# Fitting a nanobody to a helical face of a ROK family protein

An exposed helix that mixes small side chains with long, charged ones poses an awkward chemical problem. Alanine and serine offer little surface to bury, while glutamate, aspartate, lysine and arginine are costly to strip of water. Such a helix, together with a neighboring strand, formed the site considered here on a ROK family protein from Methanobacterium.

Target sequence: MITVSIITRRLKEGKTYEDFRKAWYHTVGFGTSSKLYTALNVNDPREIVVMGFVESKMEEFMEGLEIDVKERLENPLNDIIEPEIGRKFGMIISEDDFSDEGVIEYKEPSINGKETDINAVYNDIAQVAELISKASAKRDRLK

Starting nanobody sequence: QVQLQESGGGLVQPGGSLRLSCAASGTPISVLALGWYRQAPGKERELVASIYILGSTEYAESVEGRFTISRDNVKNTLYLQMNSLKPEDTAMYYCRDEMTRSWGQGTQVTVSS

The predicted pose of the binder on its target:
Amino acid sequence: MITVSIITRRLKEGKTYEDFRKAWYHTVGFGTSSKLYTALNVNDPREIVVMGFVESKMEEFMEGLEIDVKERLENPLNDIIEPEIGRKFGMIISEDDFSDEGVIEYKEPSINGKETDINAVYNDIAQVAELISKASAKRDRLK
Amino acid sequence: QVQLQESGGGLVQPGGSLRLSCAASGTPISVLALGWYRQAPGKERELVASIYILGSTEYAESVEGRFTISRDNVKNTLYLQMNSLKPEDTAMYYCRDEMTRSWGQGTQVTVSS
């Protein structure tokens, strides 16, 4: 499965992206396919947007969440970011590529050329939400 | 955005019971992970109990067996049933959305002999 996280944080006044990056940057890898994109909000450049894409089995996803919780506990962000955090999470159901010129032919949802089993996604989504919410709560119990 | 409003606090004698409510609006409570926290004067805010999306619960050791967290998806309300109350349970009680760090305004519980 592929999960997506979109986490928004706002820098405290006088803090920089470099301050954030040094504290946020992981010291331990997840051991799974994990690609993260960091962006600045164009309408509010003190807001940092981190988008993470993780390809894993459910057990590997659980282990990755534990690694991330430990990282945040050991490397807290509370002196760098404002306390409010935006969190949205999803399960990827389709990859679509519209880069070619011309008329686009409709295709069913697919990932890596394989048609998506939407029912399997719905079966897992509540468990993924449960795991993510526990991890989020645990990170936020820092002072 | 979810908005949270606590109620049901008050004055109660040791050994008594009280039920706190946290009304959620803006989002169905069934898709939220929620917690009760408390803060006594001069102390840090501490976790009391949490309930997650699939209904699993966690309790602080100091309240386990005495307090019960629950939710009512029809009323969109989180509850904390507090039994066998002790003076050390005196605090301001808050509900919180664990995903967004959103807090309610709090409700005072006072346990006095």

All structures and binding effects described here were predicted by computation, and none was measured. Residues are numbered sequentially along each chain, without an antibody numbering scheme. Each mutant was made from, and compared with, the current lead, meaning the best design up to that point. The first lead was the starting nanobody, which could not be placed reliably on the target.

## G55H+E58Q

The first mutant changed CDR2, the nanobody's second binding loop, giving Gly55 a side chain and removing the charge of Glu58. Neither had dependable contacts. Predicted binding was weaker. The placement remained uncertain, so no contact could explain the loss.

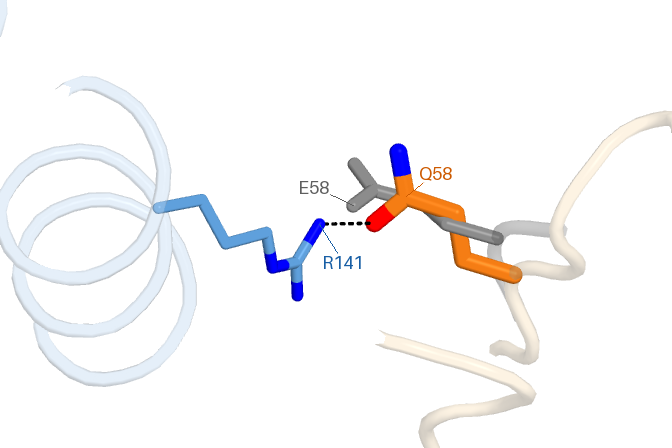
Binder substitution E58Q is shown near target Arg141, with the old side chain gray, the new one orange and the target blue. Each close-up shows one of several predicted models, with close polar atoms joined by dashes; a bond that most other predictions lack is treated as absent in the text.

## Y52N

Tyr52 in CDR2, whose partners were unknown, became a smaller, polar asparagine. Predicted affinity fell, and no reliable binding mode emerged. The aromatic ring may have offered useful surface, although the structures could not confirm this.

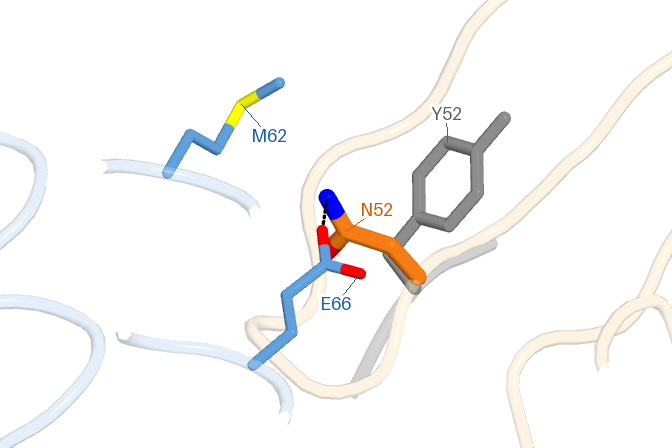
Y52N is shown with target Met62 and Glu66, the old binder laid onto the new pose.

## Y52W+G55D

This mutant enlarged the ring at binder position 52 and put an acid in place of Gly55, again with no established contacts to start from. The pair was computed to be unfavorable. With the complex still unsettled, the effects of bulk and charge could not be separated.

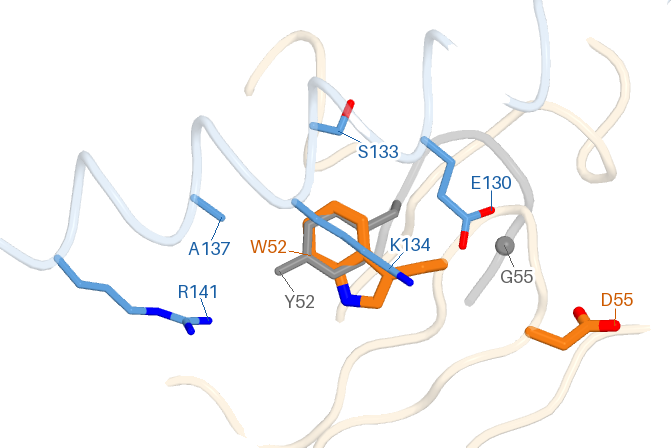
Y52W+G55D is shown with target Glu130, Ser133, Lys134, Ala137 and Arg141.

## A33G+L54Y

Ala33 in CDR1 lost its methyl group, and Leu54 in CDR2 became tyrosine. Neither had a known partner on the target. Predicted binding was reduced, and the uncertain structure offered no reason. The starting nanobody remained the current lead.

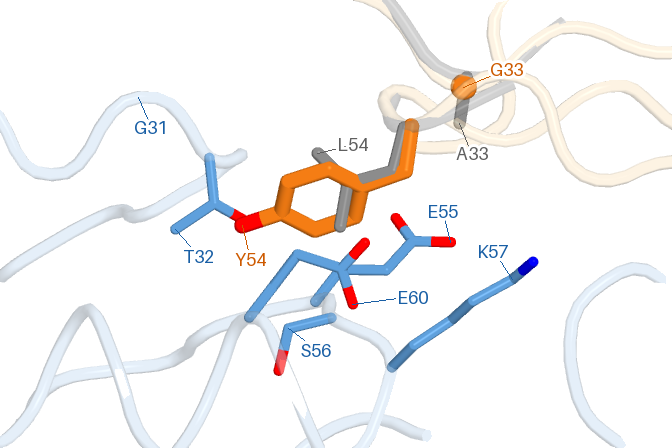
A33G+L54Y is shown with target Gly31, Thr32, Glu55, Ser56, Lys57 and Glu60, the old binder laid onto the new pose.

## I53V+E98L

Ile53 in CDR2 was shortened to valine, and Glu98 in CDR3 became a nonpolar leucine. Their original contacts were undefined. Predicted binding was stronger, and this mutant became the current lead.

The nanobody now took a well-defined position on the helix. Val53 lay against target Ala126 and made a backbone hydrogen bond to target Glu130, while Leu98 made one to target Ser136. Removing an acid may have lowered the cost of burying CDR3, but neither substitution could be credited alone.

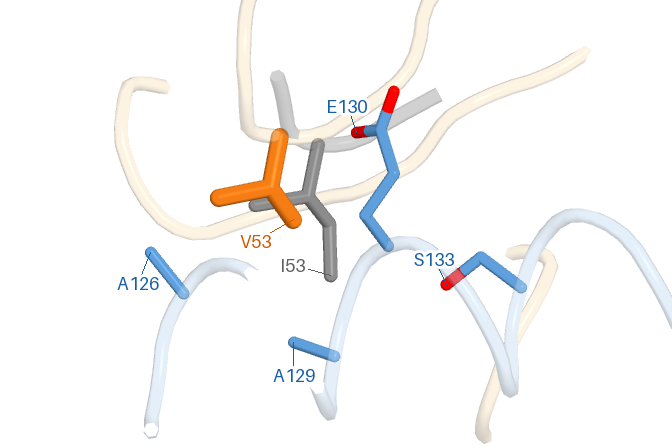
I53V is shown with target Ala126, Ala129, Glu130 and Ser133.

## L54F

Binder Leu54, which rested against target Glu130 and made a backbone hydrogen bond to it, became phenylalanine. Predicted affinity rose, and the substitution was carried forward.

Phe54 kept those interactions and also covered target Ala126 and Gln127. The broad ring probably spanned a turn of the helix better than leucine could, outweighing the loss of a hydrogen bond from binder Ser56 to target Glu130.

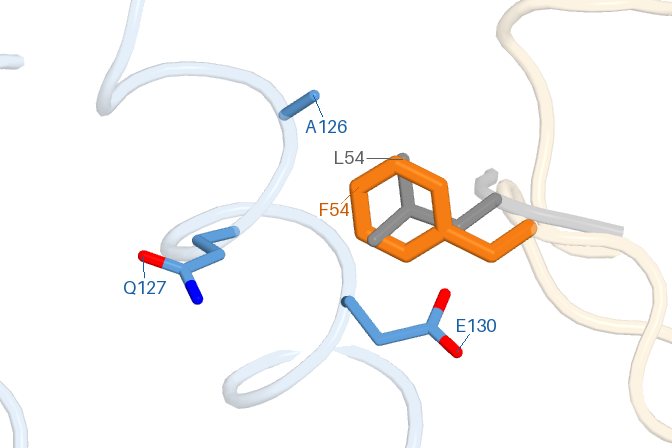
L54F is shown with target Ala126, Gln127 and Glu130.

## Y52L+V53T

In the current lead, Tyr52 lay across target Glu130, Ser133, Lys134 and Ala137, and Val53 made a backbone hydrogen bond to that same glutamate. They became leucine and threonine, respectively. Predicted binding was far weaker.

The mutant could no longer be placed with confidence. Losing a flat ring and swapping a methyl for a hydroxyl were both plausible causes.

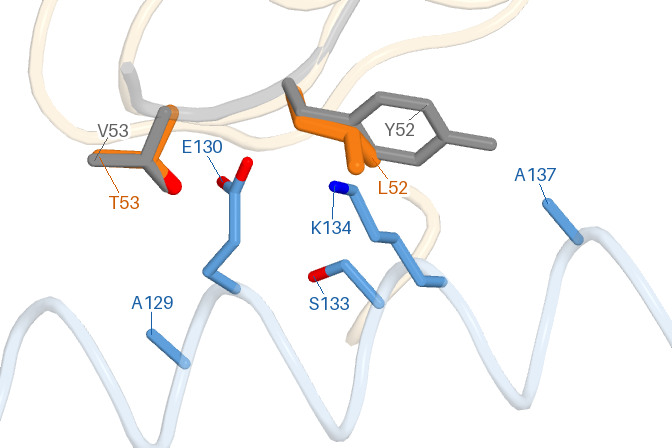
Y52L+V53T is overlaid on the earlier design's pose, with target Ala129, Glu130, Ser133, Lys134 and Ala137.

## E58W+Y59D

Binder Glu58 formed a salt bridge and a backbone hydrogen bond with target Arg141, which binder Tyr59 only grazed. Replacing them with tryptophan and aspartate was computed to be strongly unfavorable.

No dependable complex remained. Tryptophan cannot form a salt bridge, and an acid one position along may have been badly placed to take over, though the loss of Tyr59 could also have mattered.

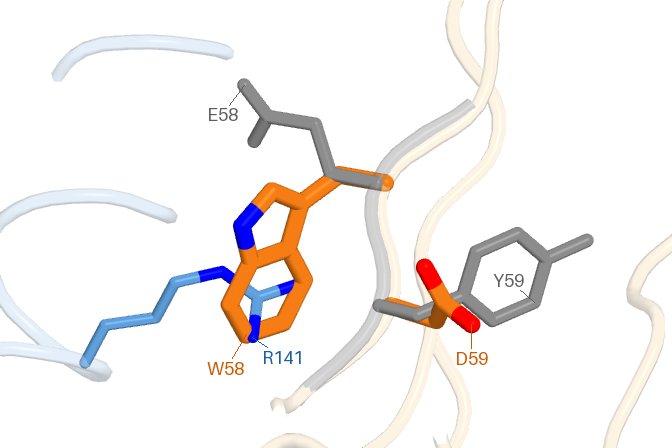
E58W+Y59D is overlaid on the earlier design's pose, with target Arg141.

## A33G

Ala33 in CDR1, in marginal contact with target Ser133, became glycine. Predicted binding was greatly improved, and A33G joined I53V, L54F and E98L in the current lead.

Gly33 itself still only brushed that serine, and the gains appeared elsewhere. Binder Val53 settled against target Ala129 and Glu130, and binder Leu98 reached target Ala137. Removing the methyl group may have given the neighboring loops room or freedom to seat more closely. The same substitution had been part of an unfavorable pair with L54Y in the starting nanobody, which showed how a companion change or a different background can hide a useful one.

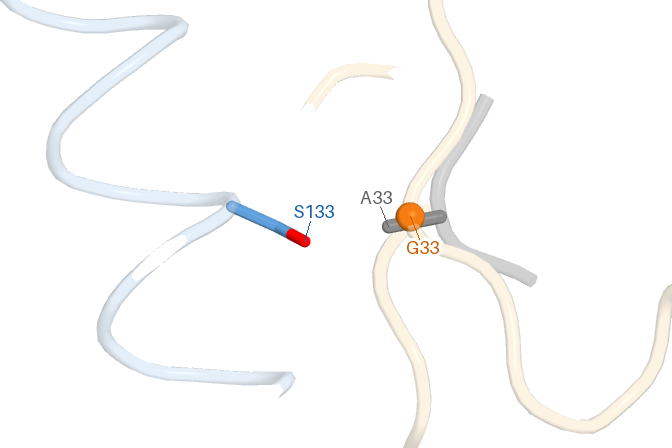
A33G is shown with target Ser133.

## V31T+Y52F

Val31 in CDR1, which scarcely reached target Ala129, became threonine. Binder Tyr52, lying over target Glu130, Ser133, Lys134 and Ala137, lost its hydroxyl to become phenylalanine. Predicted binding was essentially unchanged, and the current lead was kept.

Thr31 stayed peripheral, and Phe52 held all of the tyrosine's partners except the glutamate. Binder Arg96 lost its salt bridge to target Asp140, and binder Arg101 its hydrogen bonds to target Ser136, at no evident net cost. The ring at position 52 seemed to matter more than its hydroxyl.

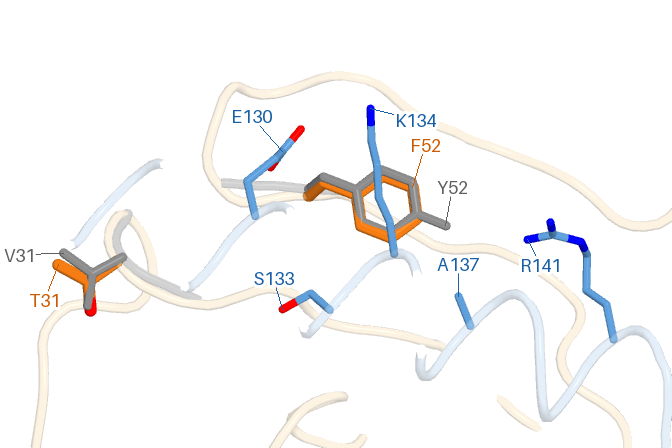
V31T+Y52F is shown with target Glu130, Ser133, Lys134, Ala137 and Arg141.

## L98R

Binder Leu98 sat against target Ser133 and Ala137, with a backbone hydrogen bond to target Ser136. When it became arginine, predicted affinity fell sharply. The binding mode became uncertain, plausibly because these small, uncharged target residues could not compensate for burying a long, charged side chain.

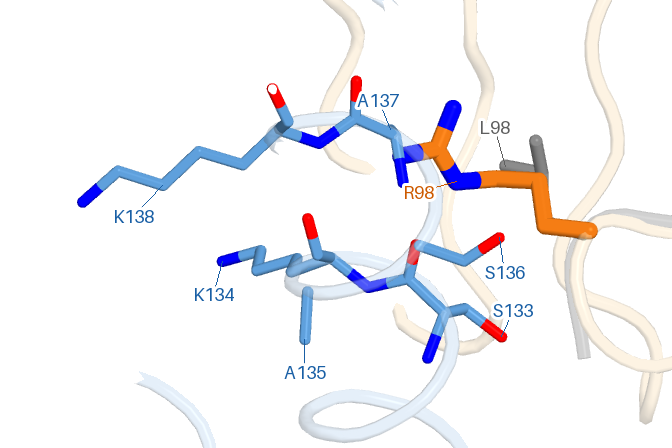
L98R is overlaid on the earlier design's pose, with target residues Ser133 through Lys138.

## Y52I

Isoleucine replaced binder Tyr52, the ring covering target Glu130, Ser133, Lys134 and Ala137. Predicted binding was much weaker, and the nanobody lost its defined placement.

Since phenylalanine had been tolerated, hydrophobicity alone appeared insufficient. A flat, six-membered ring probably suited this surface, a reading consistent with the mutants carrying asparagine, leucine and the larger tryptophan.

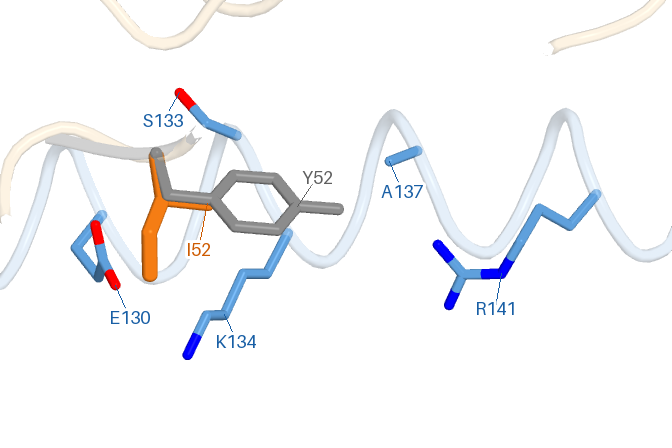
Y52I is overlaid on the earlier design's pose, with target Glu130, Ser133, Lys134, Ala137 and Arg141.

## L98H

Binder Leu98, in contact with target Ser133, Ser136 and Ala137, was changed to histidine. The substitution was computed to be highly unfavorable, and no new contacts could be trusted. Histidine is usually neutral but is polar and planar, so this position probably depended on nonpolar character and shape as well as on avoiding charge.

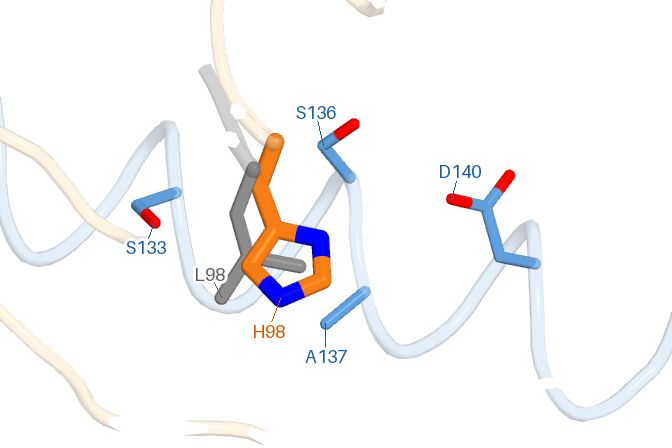
L98H is shown with target Ser133, Ser136, Ala137 and Asp140.

## F54N+R96S

Binder Phe54, which covered target Ala126, Gln127 and Glu130, became asparagine. Arg96 in CDR3, salt-bridged to target Asp140, became serine. Predicted binding was reduced.

Asn54 kept the backbone hydrogen bond to target Glu130 and added one through its side chain, but the ring's packing was gone, and Ser96 found no lasting partner. Binder Val53 also lost its packing with target Ala129 and Glu130, and binder Met99 its backbone hydrogen bond to target Arg87. The pair seemed to loosen both loops.

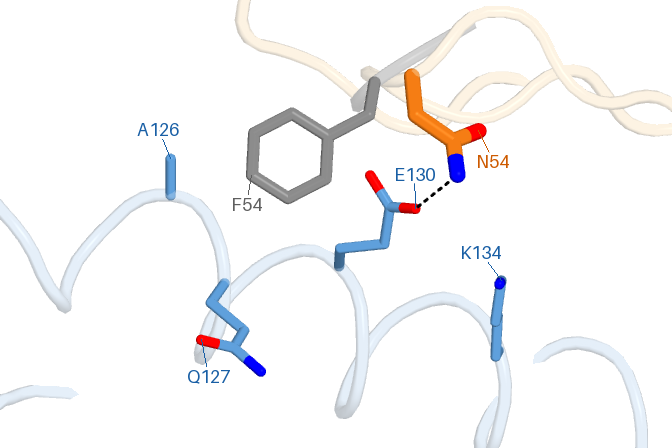
F54N is shown with target Ala126, Gln127, Glu130 and Lys134.

## T100S

Thr100 in CDR3, which only skimmed target Ile85 and Arg87, was trimmed to serine. Predicted affinity stayed about level, and the substitution was not kept. Ser100 made the same faint contacts, although binder Arg101 lost its hydrogen bond to the backbone of target Ser136. The threonine methyl apparently contributed little.

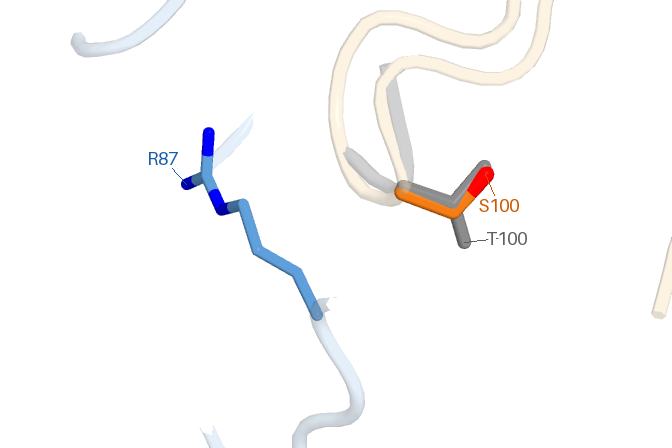
T100S is shown with target Arg87.

## F54N

Asparagine again replaced binder Phe54 over target Ala126, Gln127 and Glu130, this time with binder Arg96 intact. Predicted affinity fell steeply.

Asn54 touched and hydrogen-bonded to target Glu130 but left the other partners uncovered. Binder Val53 again lost its packing, and binder Arg101 its bond to the backbone of target Ser136. An exposed hydrogen bond competes with water and was probably poor compensation for the ring. The contacts did not explain why the loss was larger without R96S, but that comparison cautioned against treating the Arg96 salt bridge as essential.

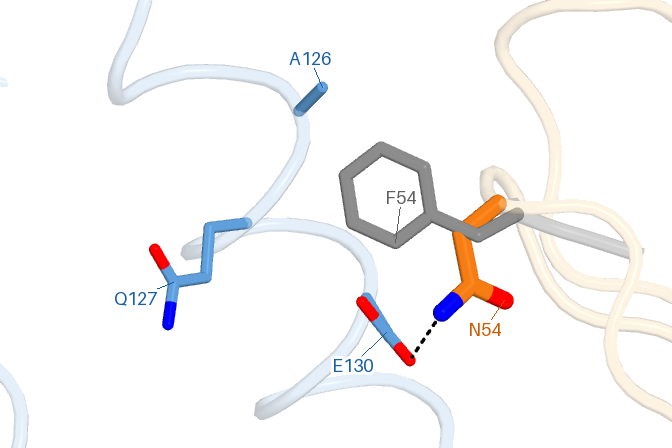
F54N is shown with target Ala126, Gln127 and Glu130.

## L98T+M99L

Binder Leu98, resting on target Ser133 and Ala137, became threonine. Its neighbor Met99, which reached target Phe89, Ala129 and Ile132 and made a backbone hydrogen bond to target Arg87, became leucine. Predicted binding was greatly reduced.

The nanobody no longer had a settled position. Threonine may have been too short and polar, or branched leucine less able than flexible methionine to fit between helix and strand, but the two effects could not be separated.

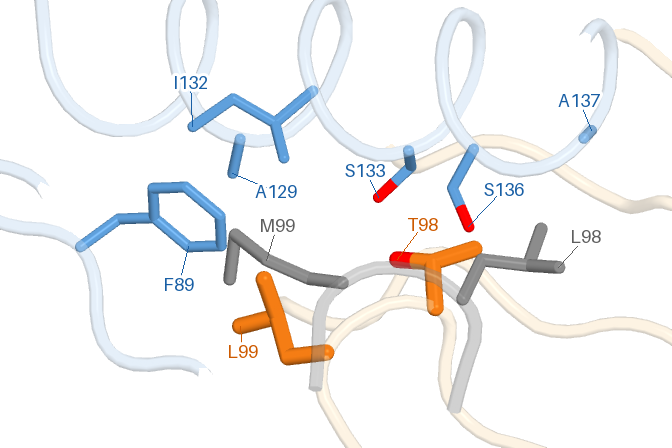
L98T+M99L is overlaid on the earlier design's pose, with target Phe89, Ala129, Ile132, Ser133, Ser136 and Ala137.

## V53A

Binder Val53, nestled against target Ala129 and Glu130 with a backbone hydrogen bond to the latter, was cut back to alanine. Predicted binding was weaker. Ala53 kept only a glancing contact with the glutamate, suggesting that a lone methyl group was too short to fill the space.

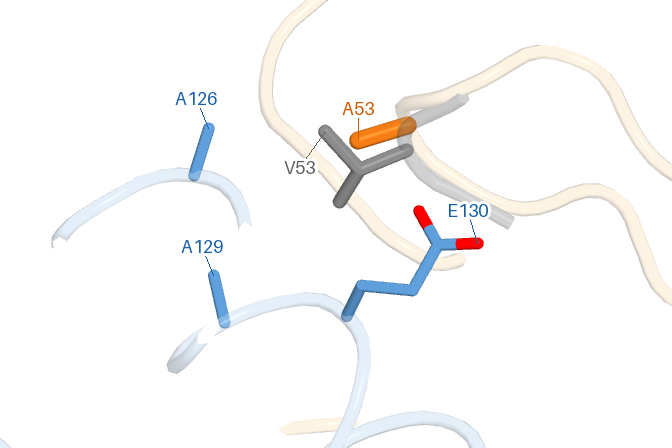
V53A is shown with target Ala126, Ala129 and Glu130.

## A33G+I53V+L54F+E98L

The best design overall carried these four substitutions. Its predicted binding was far stronger than that of the starting nanobody, and its modelled interface was well defined.

Final nanobody sequence: QVQLQESGGGLVQPGGSLRLSCAASGTPISVLGLGWYRQAPGKERELVASIYVFGSTEYAESVEGRFTISRDNVKNTLYLQMNSLKPEDTAMYYCRDLMTRSWGQGTQVTVSS

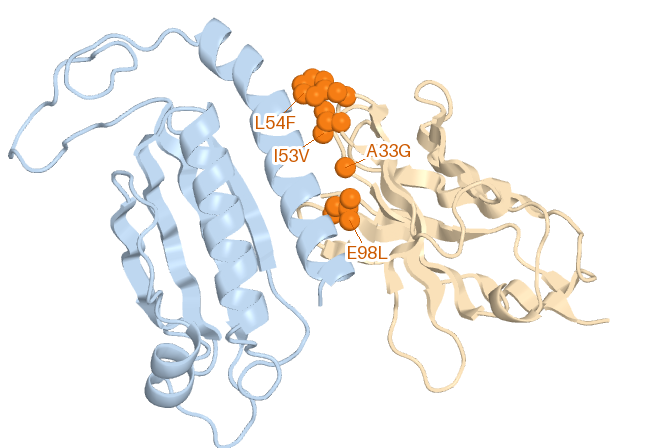
The whole final complex is shown with the target pale blue, the binder pale orange and the side chains that differ from the start as orange spheres.

## What the predictions favored

The predictions favored covering the helix with closely fitted, mostly nonpolar side chains. On the binder, that meant tyrosine or phenylalanine at position 52, valine at 53, phenylalanine at 54 and leucine at 98, with glycine at 33 apparently helping the loops seat. Binder Met99 extended this surface toward target Phe89, although it was never changed alone.

Charged contacts gathered near the end of the helix. Binder Glu58 paired with target Arg141 and appeared worth keeping, while binder Arg96 and Arg101 paired with target Asp140. Framework residues Tyr37 and Leu47 also touched this region but, like Arg101, went untested. Binder positions 31 and 100 tolerated conservative changes.

The predictions disfavored nonaromatic residues at binder position 52, shrinking 53 to alanine, trading the ring at 54 for a small polar group, and placing charged or polar side chains at 98.